The target is a TssQ family T6SS-associated lipoprotein from Pseudomonas: MKTLHFLSTSLLIGLVALASGCGSHPDAPPAPPANDTQAHAESTFGEGLRLYEAGHYYLAEEQFLSPSLWAGDTQVQLKALKYLAFSYCVTERPIQCRFSFDRALQIDPTFHLGTAEASHPLWGPVFVSAARR

The starting binder is a nanobody: QVQLVESGGGLVQAGGSLRLSCAASGITSGIVNMGWYRQAPGKERELVAGIRISDGSTYYADSVKGRFTISRDNAKNTVYLQMNSLKPEDTAVYYCAALSWGRGLKMYWGQGTQVTVSS

Computed backbone of the complex, before any changes:
């Protein structure tokens, strides 16, 4: 059986209920096209990650704040926000670290760190604090 | 917290030029990048051009490279999009966007300006 009946029915019922409640965040951009815009966003993230892994945190930050990345979909934005927070926390900028996690949780309330990441002494406690609100 | 106002759209013949302006107001000290997106009927919104405020570095979609130029007025919180050699496929609503710090990193959008390129 096709999930289209489920999606259509759920979407209609969900839209009616959500329209009554007002649930979406109007500041989030819609997903970009899957072609060159998303490809450029992923490439910018990849360069930022390479720089981060090389310990070049200020250069990585510049990539994670680039317009091409922020034209990408929600997933690339969440990944960038994670490594942006890591970069801020390891460079003695805990306020910007916290604010990056705050934004990630605003975009996706289920955002979480991987098991190996969550125990980090600099950003682990900051994420726990952000997740409590 | 940041308000963005676009201007400069309109109807133009193919091969012609337009210049869009986007003025940012409100709490603008946290803006880290600005850009222009476009959305044609029935299509997804795409980034056309962007500028990072810290160093002025620019981005262009492949479809507009060599034809469009983004620039920033250093004295004002205004970005421009110079659009040359316009094609019918450039017809869209053009939106200014700004990524800005506040209590989090947030994207702000203008209301959009129509650009129509006739053949």
């Amino acid at each position: 059986m096709k999930t289209l009946h489920f999606l259509s029915t759920s979407l209609l019922i969900g839209l009616v209920a959500l329209a009554s409640g007002c649930g979406s965040h109007p500041d989030a951009p819609p997903a970009p096209p899957a072609n060159d815009t998303q490809a450029h966003a992923e490439s910018t993230f990849g360069e930022g990650l390479r720089l981060y892994e090389a310990g070049h945190y200020y250069l990585a930050e510049e990539q994670f704040l680039s317009p091409s990345l922020w034209a990408g979909d929600t997933q690339v934005q969440l990944k960038a926000l994670k490594y942006l927070a890591f970069s801020y926390c390891v460079t003695e900028r805990p306020i910007q670290c916290r604010f990056s996690f705050d934004r990630a949780l605003q975009i996706d309330p289920t955002f979480h760190l991987g098991t190996a990441e969550a125990s980090h002494p600099l950003w682990g406690p900051v994420f726990v604090s952000a997740a409590r609100r | 917290q940041v308000q963005l106002v676009e201007s400069g759209g309109g109807l133009v013949q193919a091969g012609g030029s337009l210049r869009l302006s986007c003025a940012a107001s409100g709490i603008t000290s946290g803006i880290v990048n600005m850009g222009w997106y476009r959305q044609a009927p029935g299509k997804e919104r795409e980034l056309v051009a962007g500028i990072r405020i810290s160093d002025g570095s620019t981005y262009y979609a492949d479809s507009v490279k060599g034809r469009f130029t983004i620039s920033r007025d250093n004295a004002k919180n205004t970005v421009y999009l110079q659009m040359n050699s316009l094609k019918p496929e450039d017809t869209a609503v053009y939106y200014c966007a700004a990524l800005s710090w506040g209590r989090g990193l947030k994207m702000y959008w203008g209301q959009g300006t129509q650009v129509t390129v006739s053949s």

Residues are numbered sequentially along each chain, not by an antibody scheme. Nothing here was measured: all structures and outcomes are computed predictions.

The site is largely helical. The nanobody's CDR1, CDR2 and framework meet the target's stretch from Glu62 to Ala71, while CDR3 lies against the target's Leu65, Trp70, Tyr88 and Phe99. Each round makes substitutions in the best design so far, called the reference.

The first round changes leucine 99 to tyrosine in CDR3, where the leucine rests on the target's Trp70. Versus the reference, the variant is predicted to be a much weaker binder. It has no reliable placement, perhaps because the ring needs more room than the site offers.

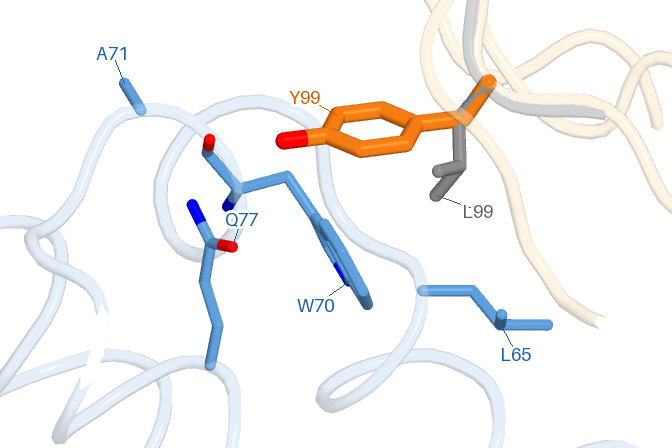
Leucine 99 to tyrosine is overlaid on the reference pose near Leu65 and Trp70, with the old side chain gray, the new one orange and target residues blue. Each close-up shows one of several predicted models, with close polar atoms joined by dashes; the description keeps to bonds found in a majority of the models.

Round two changes glycine 50 to serine and arginine 52 to lysine in CDR2. The glycine grazes the target's Pro67; the arginine forms a salt bridge with Glu62 and hydrogen bonds to its backbone and to Ser66. If both are introduced, binding is expected to weaken greatly. No dependable complex emerges. Lysine keeps the charge but offers fewer hydrogen bonds, and serine may crowd Pro67.

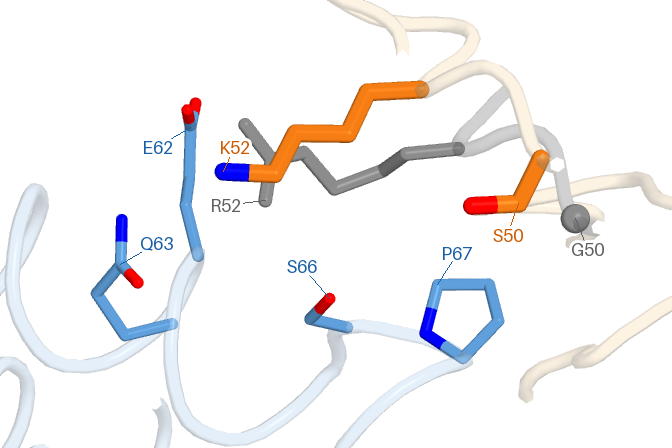
Glycine 50 to serine and arginine 52 to lysine are shown by the target's Glu62, Ser66 and Pro67.

Round three changes isoleucine 51 to threonine, leucine 99 to arginine and methionine 107 to arginine. Ile51 skims the target's Pro67, while Leu99 and, more lightly, Met107 touch Trp70. Affinity is estimated to be far below the reference's, and the pose is uncertain. Two new charges may suit this hydrophobic patch poorly.

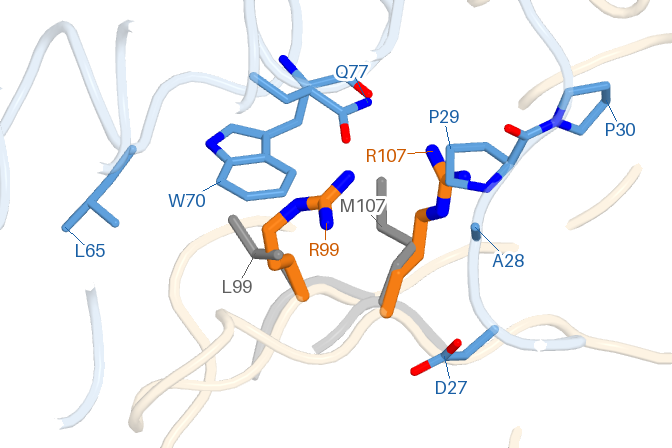
Leucine 99 to arginine and methionine 107 to arginine are overlaid near the target's Leu65 and Trp70.

Round four changes only arginine 52 to asparagine, at the contact with the target's Glu62 and Ser66. This variant is modelled as a much weaker binder, without a credible pose. Short and neutral, asparagine probably replaces neither the arginine's salt bridge nor its packing.

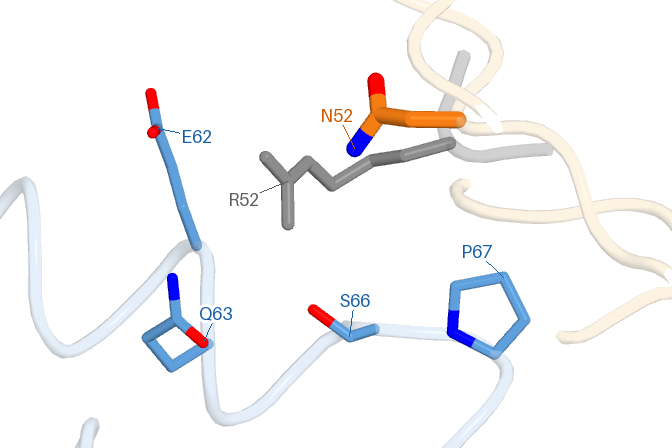
Arginine 52 to asparagine is overlaid beside the target's Glu62 and Ser66.

Round five changes glycine 50 to leucine, at the edge of the target's Pro67. Predicted binding drops sharply, and the binder finds no convincing position. Glycine probably leaves space that the proline needs.

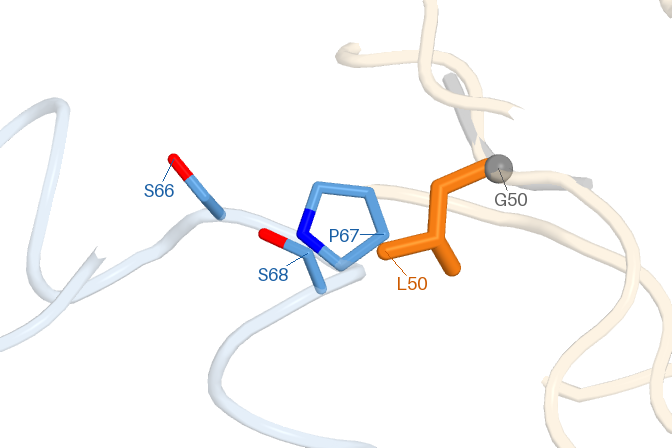
Glycine 50 to leucine is overlaid near the target's Ser66, Pro67 and Ser68.

Round six changes threonine 28 to isoleucine, at a CDR1 position with no lasting target contact. With isoleucine present, the binder's hold is expected to stay about level. The new residue also lacks a steady partner, and the starting design remains the reference.

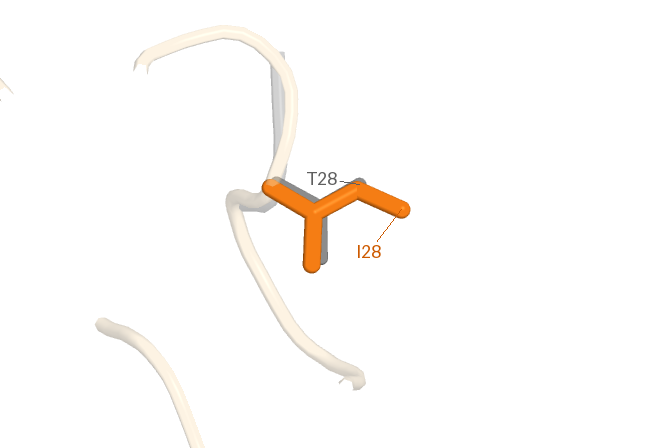
Threonine 28 to isoleucine is shown with no target residue close enough to draw.

Round seven changes asparagine 33 to serine, arginine 52 to methionine and serine 100 to alanine. Asn33 touches the target's Pro67 and hydrogen bonds to the Leu65 backbone, Arg52 engages Glu62 and Ser66, and Ser100 has no regular partner. Versus the reference, the variant is predicted to be the stronger binder, and it becomes the new reference.

The pose shifts. Met52 lies across the target's Glu62, Leu65, Ser66 and Pro67, and the binder's Leu99 now reaches Leu65. Ser33 keeps only the Pro67 contact, and Ala100 makes none consistently. Broader nonpolar packing may outweigh the lost polar bonds, although no substitution is isolated.

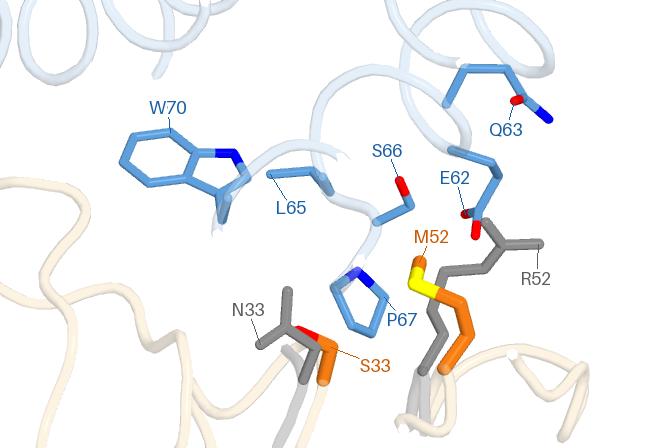
Arginine 52 to methionine and asparagine 33 to serine are shown by the target's Glu62, Leu65, Ser66 and Pro67.

Round eight changes methionine 52 to asparagine, arginine 103 to leucine and leucine 105 to tyrosine. Met52 covers the target's Glu62 and Leu65 to Pro67; in CDR3, Arg103 brushes Phe99 and Leu105 nestles against Leu65, Trp70 and Leu81. If these are introduced, modelled binding weakens severely, leaving no trustworthy pose. Asparagine may again be too short, and tyrosine too bulky.

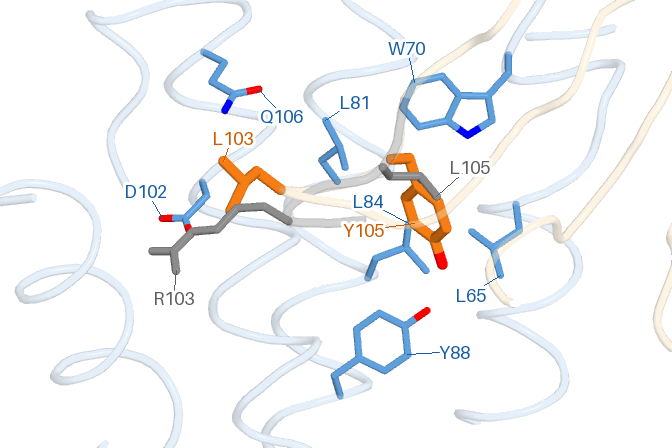
Leucine 105 to tyrosine and arginine 103 to leucine are overlaid near the target's Leu65, Trp70, Leu81 and Tyr88.

Round nine changes leucine 99 to tryptophan, where the leucine now touches the target's Leu65 and Trp70. Estimated affinity is far lower than the reference's, and the placement is unreliable. As with tyrosine, crowding is the likely cause.

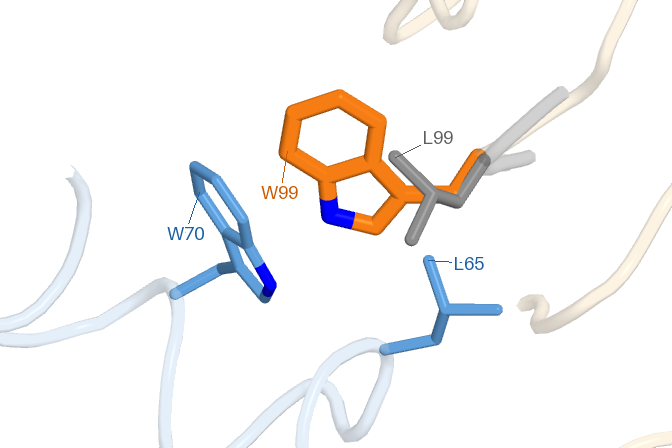
Leucine 99 to tryptophan is shown beside the target's Leu65 and Trp70.

Round ten changes methionine 107 to asparagine, at a glancing contact with the target's Trp70. This variant is predicted to bind much less well. The pose moves, yet asparagine still grazes Trp70, so the contacts do not explain the loss. This spot may need a nonpolar side chain.

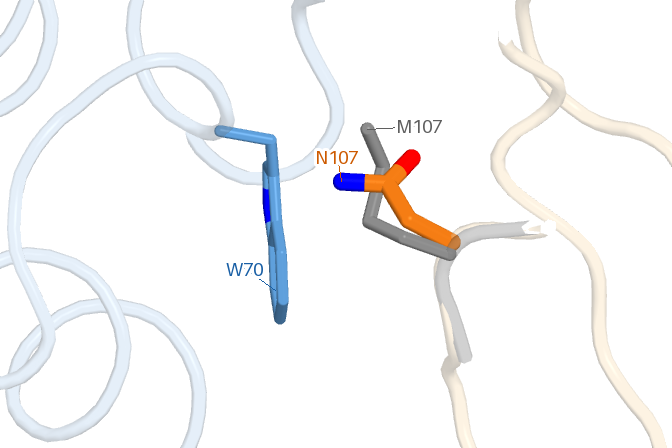
Methionine 107 to asparagine is shown by the target's Trp70, with the old binder laid onto the new pose.

Round eleven changes isoleucine 51 to aspartate and leucine 99 to phenylalanine; the old residues respectively skim the target's Pro67 and rest on Leu65 and Trp70. Computed binding falls steeply, with no settled pose. Another ring at 99 may not fit, but aspartate could also disturb CDR2.

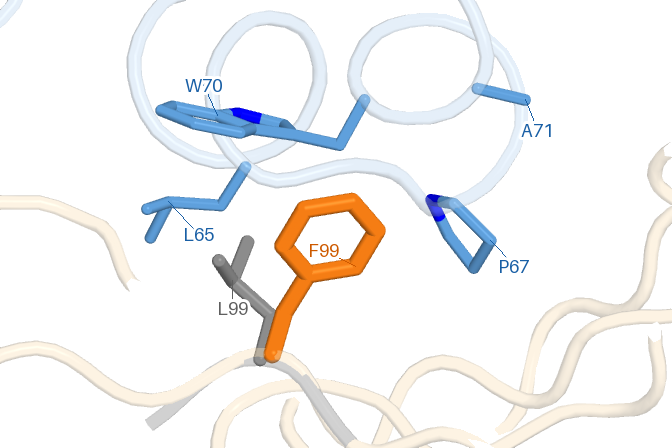
Leucine 99 to phenylalanine is overlaid near the target's Leu65 and Trp70.

Round twelve changes serine 33 to threonine, glycine 50 to arginine and glycine 102 to asparagine. Ser33 and, faintly, Gly50 touch the target's Pro67, while Gly102 brushes Phe99. With all three present, the binder's hold is expected to loosen greatly. The complex is poorly defined, consistent with a lack of room at 50, though the other substitutions may contribute.

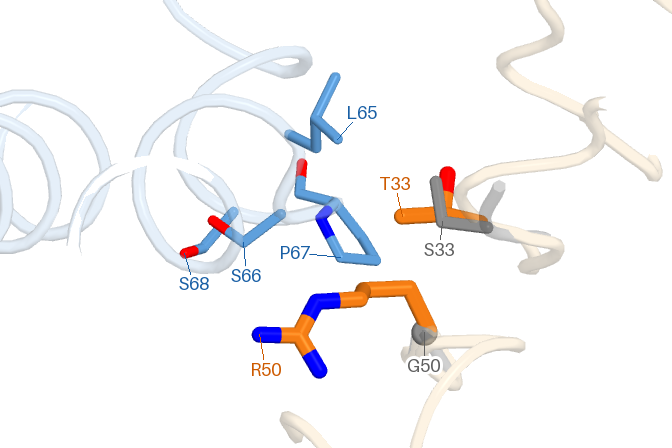
Glycine 50 to arginine and serine 33 to threonine are overlaid near the target's Leu65 and Pro67.

Round thirteen changes aspartate 55 to serine in CDR2, where the aspartate lies near the target's likewise negative Glu62. Versus the reference, the variant is predicted to bind more strongly, and it is carried forward. Ser55 hydrogen bonds to Glu62, so a likely repulsion gives way to an attraction.

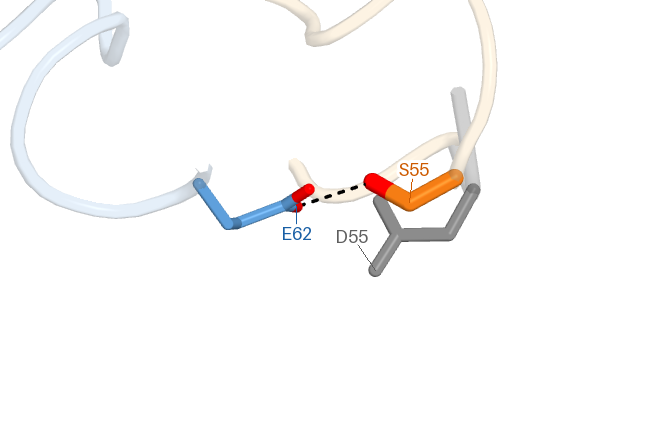
Aspartate 55 to serine is shown beside the target's Glu62.

Round fourteen changes leucine 99 to isoleucine and glycine 102 to arginine, at contacts with the target's Leu65 and Trp70 and, marginally, Phe99. If both are introduced, binding is expected to weaken. Ile99 keeps Trp70 but loses Leu65, and Arg102 finds no steady partner. The binder's Tyr59 also loses its hydrogen bond to His40, while the framework gains contacts with Ser68 and Asp36. Isoleucine's earlier branching may fit less well, though arginine could be responsible.

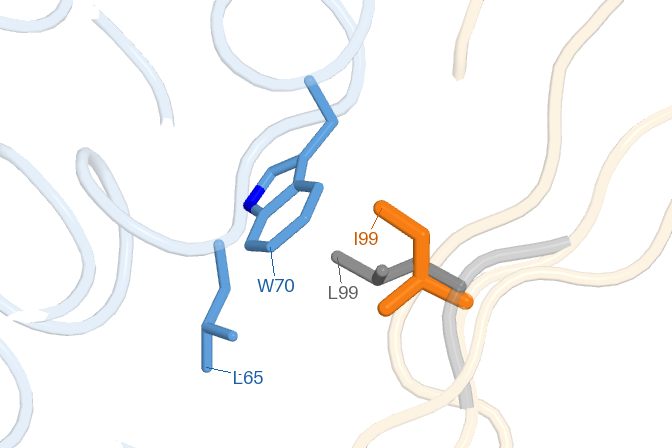
Leucine 99 to isoleucine is shown by the target's Leu65 and Trp70, with the old binder laid onto the new pose.

Round fifteen changes serine 33 to asparagine and lysine 106 to tyrosine. The serine touches the target's Pro67, and the CDR3 lysine just reaches the target's Arg103. Affinity is estimated to exceed the reference's, and this variant takes its place.

Asn33 regains its hydrogen bond to the Leu65 backbone. Tyr106 lies against the target's Arg103 and Gln106, hydrogen bonding to the latter; a neutral ring plausibly suits an arginine neighbour better than lysine does. As the pose shifts, framework Glu44 meets the target's Ala34, and the backbones of Arg45 and Leu47 hydrogen bond to Ala34 and Thr37, respectively. Either substitution could account for the gain.

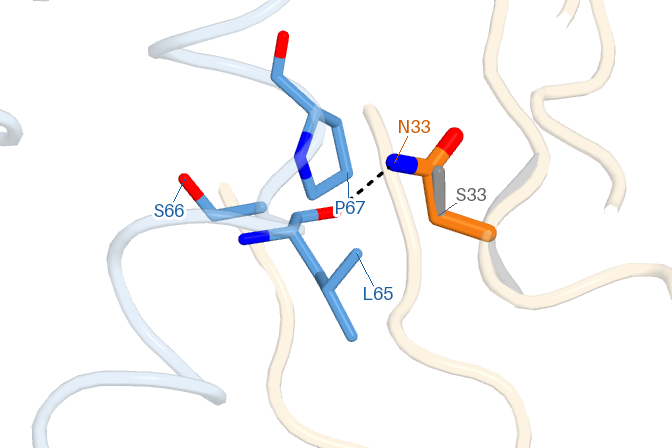
Serine 33 to asparagine is shown by the target's Leu65 and Pro67, with the old binder laid onto the new pose.

Round sixteen changes serine 57 to asparagine in CDR2, where the serine hydrogen bonds to the target's Glu62. This variant is modelled as about equally effective, and the reference stays. Asparagine preserves the bond. The binder's Arg103 loses both a salt bridge to the target's Asp102 and its proximity to the positive Arg98, changes that may cancel.

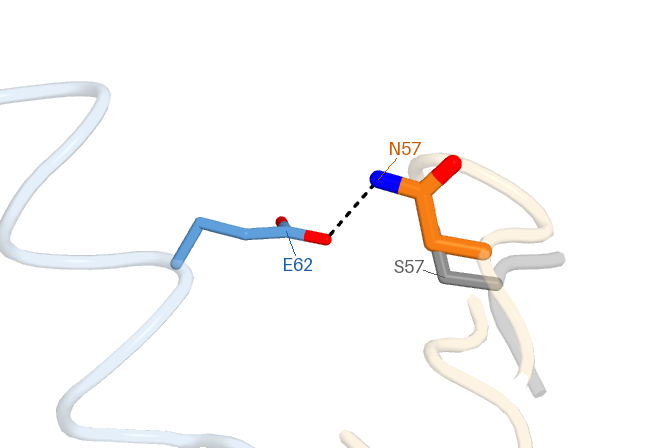
Serine 57 to asparagine is shown beside the target's Glu62.

Round seventeen changes valine 32 to alanine, serine 57 to alanine and tyrosine 59 to phenylalanine. Val32 grazes the target's Leu65, Ser57 bonds to Glu62, and Tyr59 rests on His40 and Ser68. Predicted binding drops. Ala32 packs against Leu65 and Phe59 keeps both contacts, but Ala57 cannot bond to Glu62. The shifted pose also loses the framework bonds to Ala34 and Thr37. These lost bonds may explain the decline.

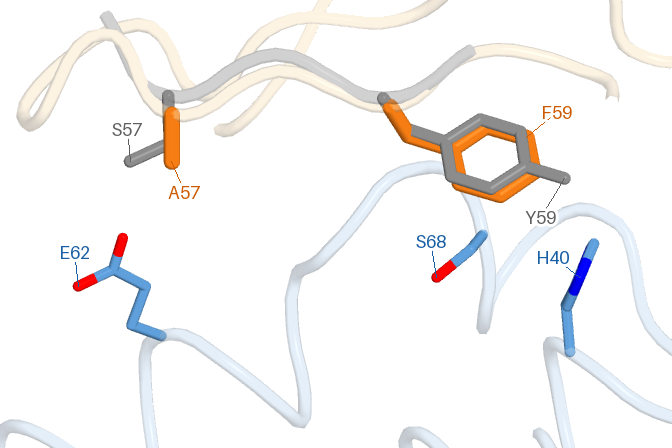
Tyrosine 59 to phenylalanine and serine 57 to alanine are shown by the target's His40, Glu62 and Ser68.

The best design is that of round fifteen: QVQLVESGGGLVQAGGSLRLSCAASGITSGIVNMGWYRQAPGKERELVAGIMISSGSTYYADSVKGRFTISRDNAKNTVYLQMNSLKPEDTAVYYCAALAWGRGLYMYWGQGTQVTVSS

It differs from the start by Met52, Ser55, Ala100 and Tyr106, and is predicted to bind far better, with a confidently modelled interface.

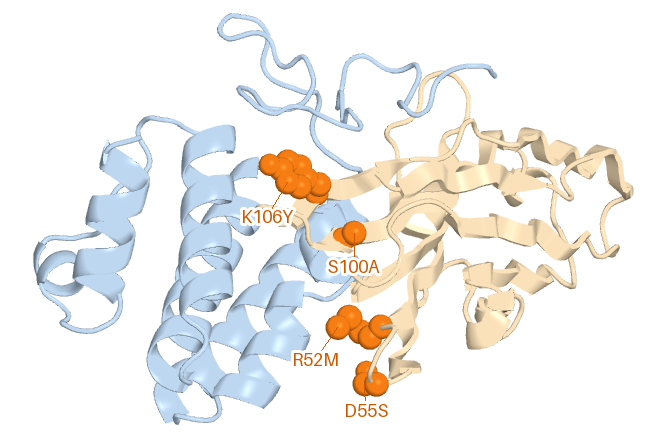
The final complex shows the target in pale blue, the binder in pale orange and side chains that differ from the start as orange spheres.

Against this target, the predictions favor closely fitted nonpolar side chains around Leu65, Pro67 and Trp70: leucine at binder positions 99 and 105, methionine at 52 and 107, and glycine left at 50. Trp101, never varied, covers the target's Tyr88 and Phe99. Around this core they favor neutral hydrogen bond donors: serine at 55 and serine or asparagine at 57 for Glu62 and, as a pair, Asn33 for the Leu65 backbone and Tyr106 for Gln106. They argue against rings at 99, bulk at 50, asparagine at 52 or 107, and a negative charge at 55, beside the target's Glu62.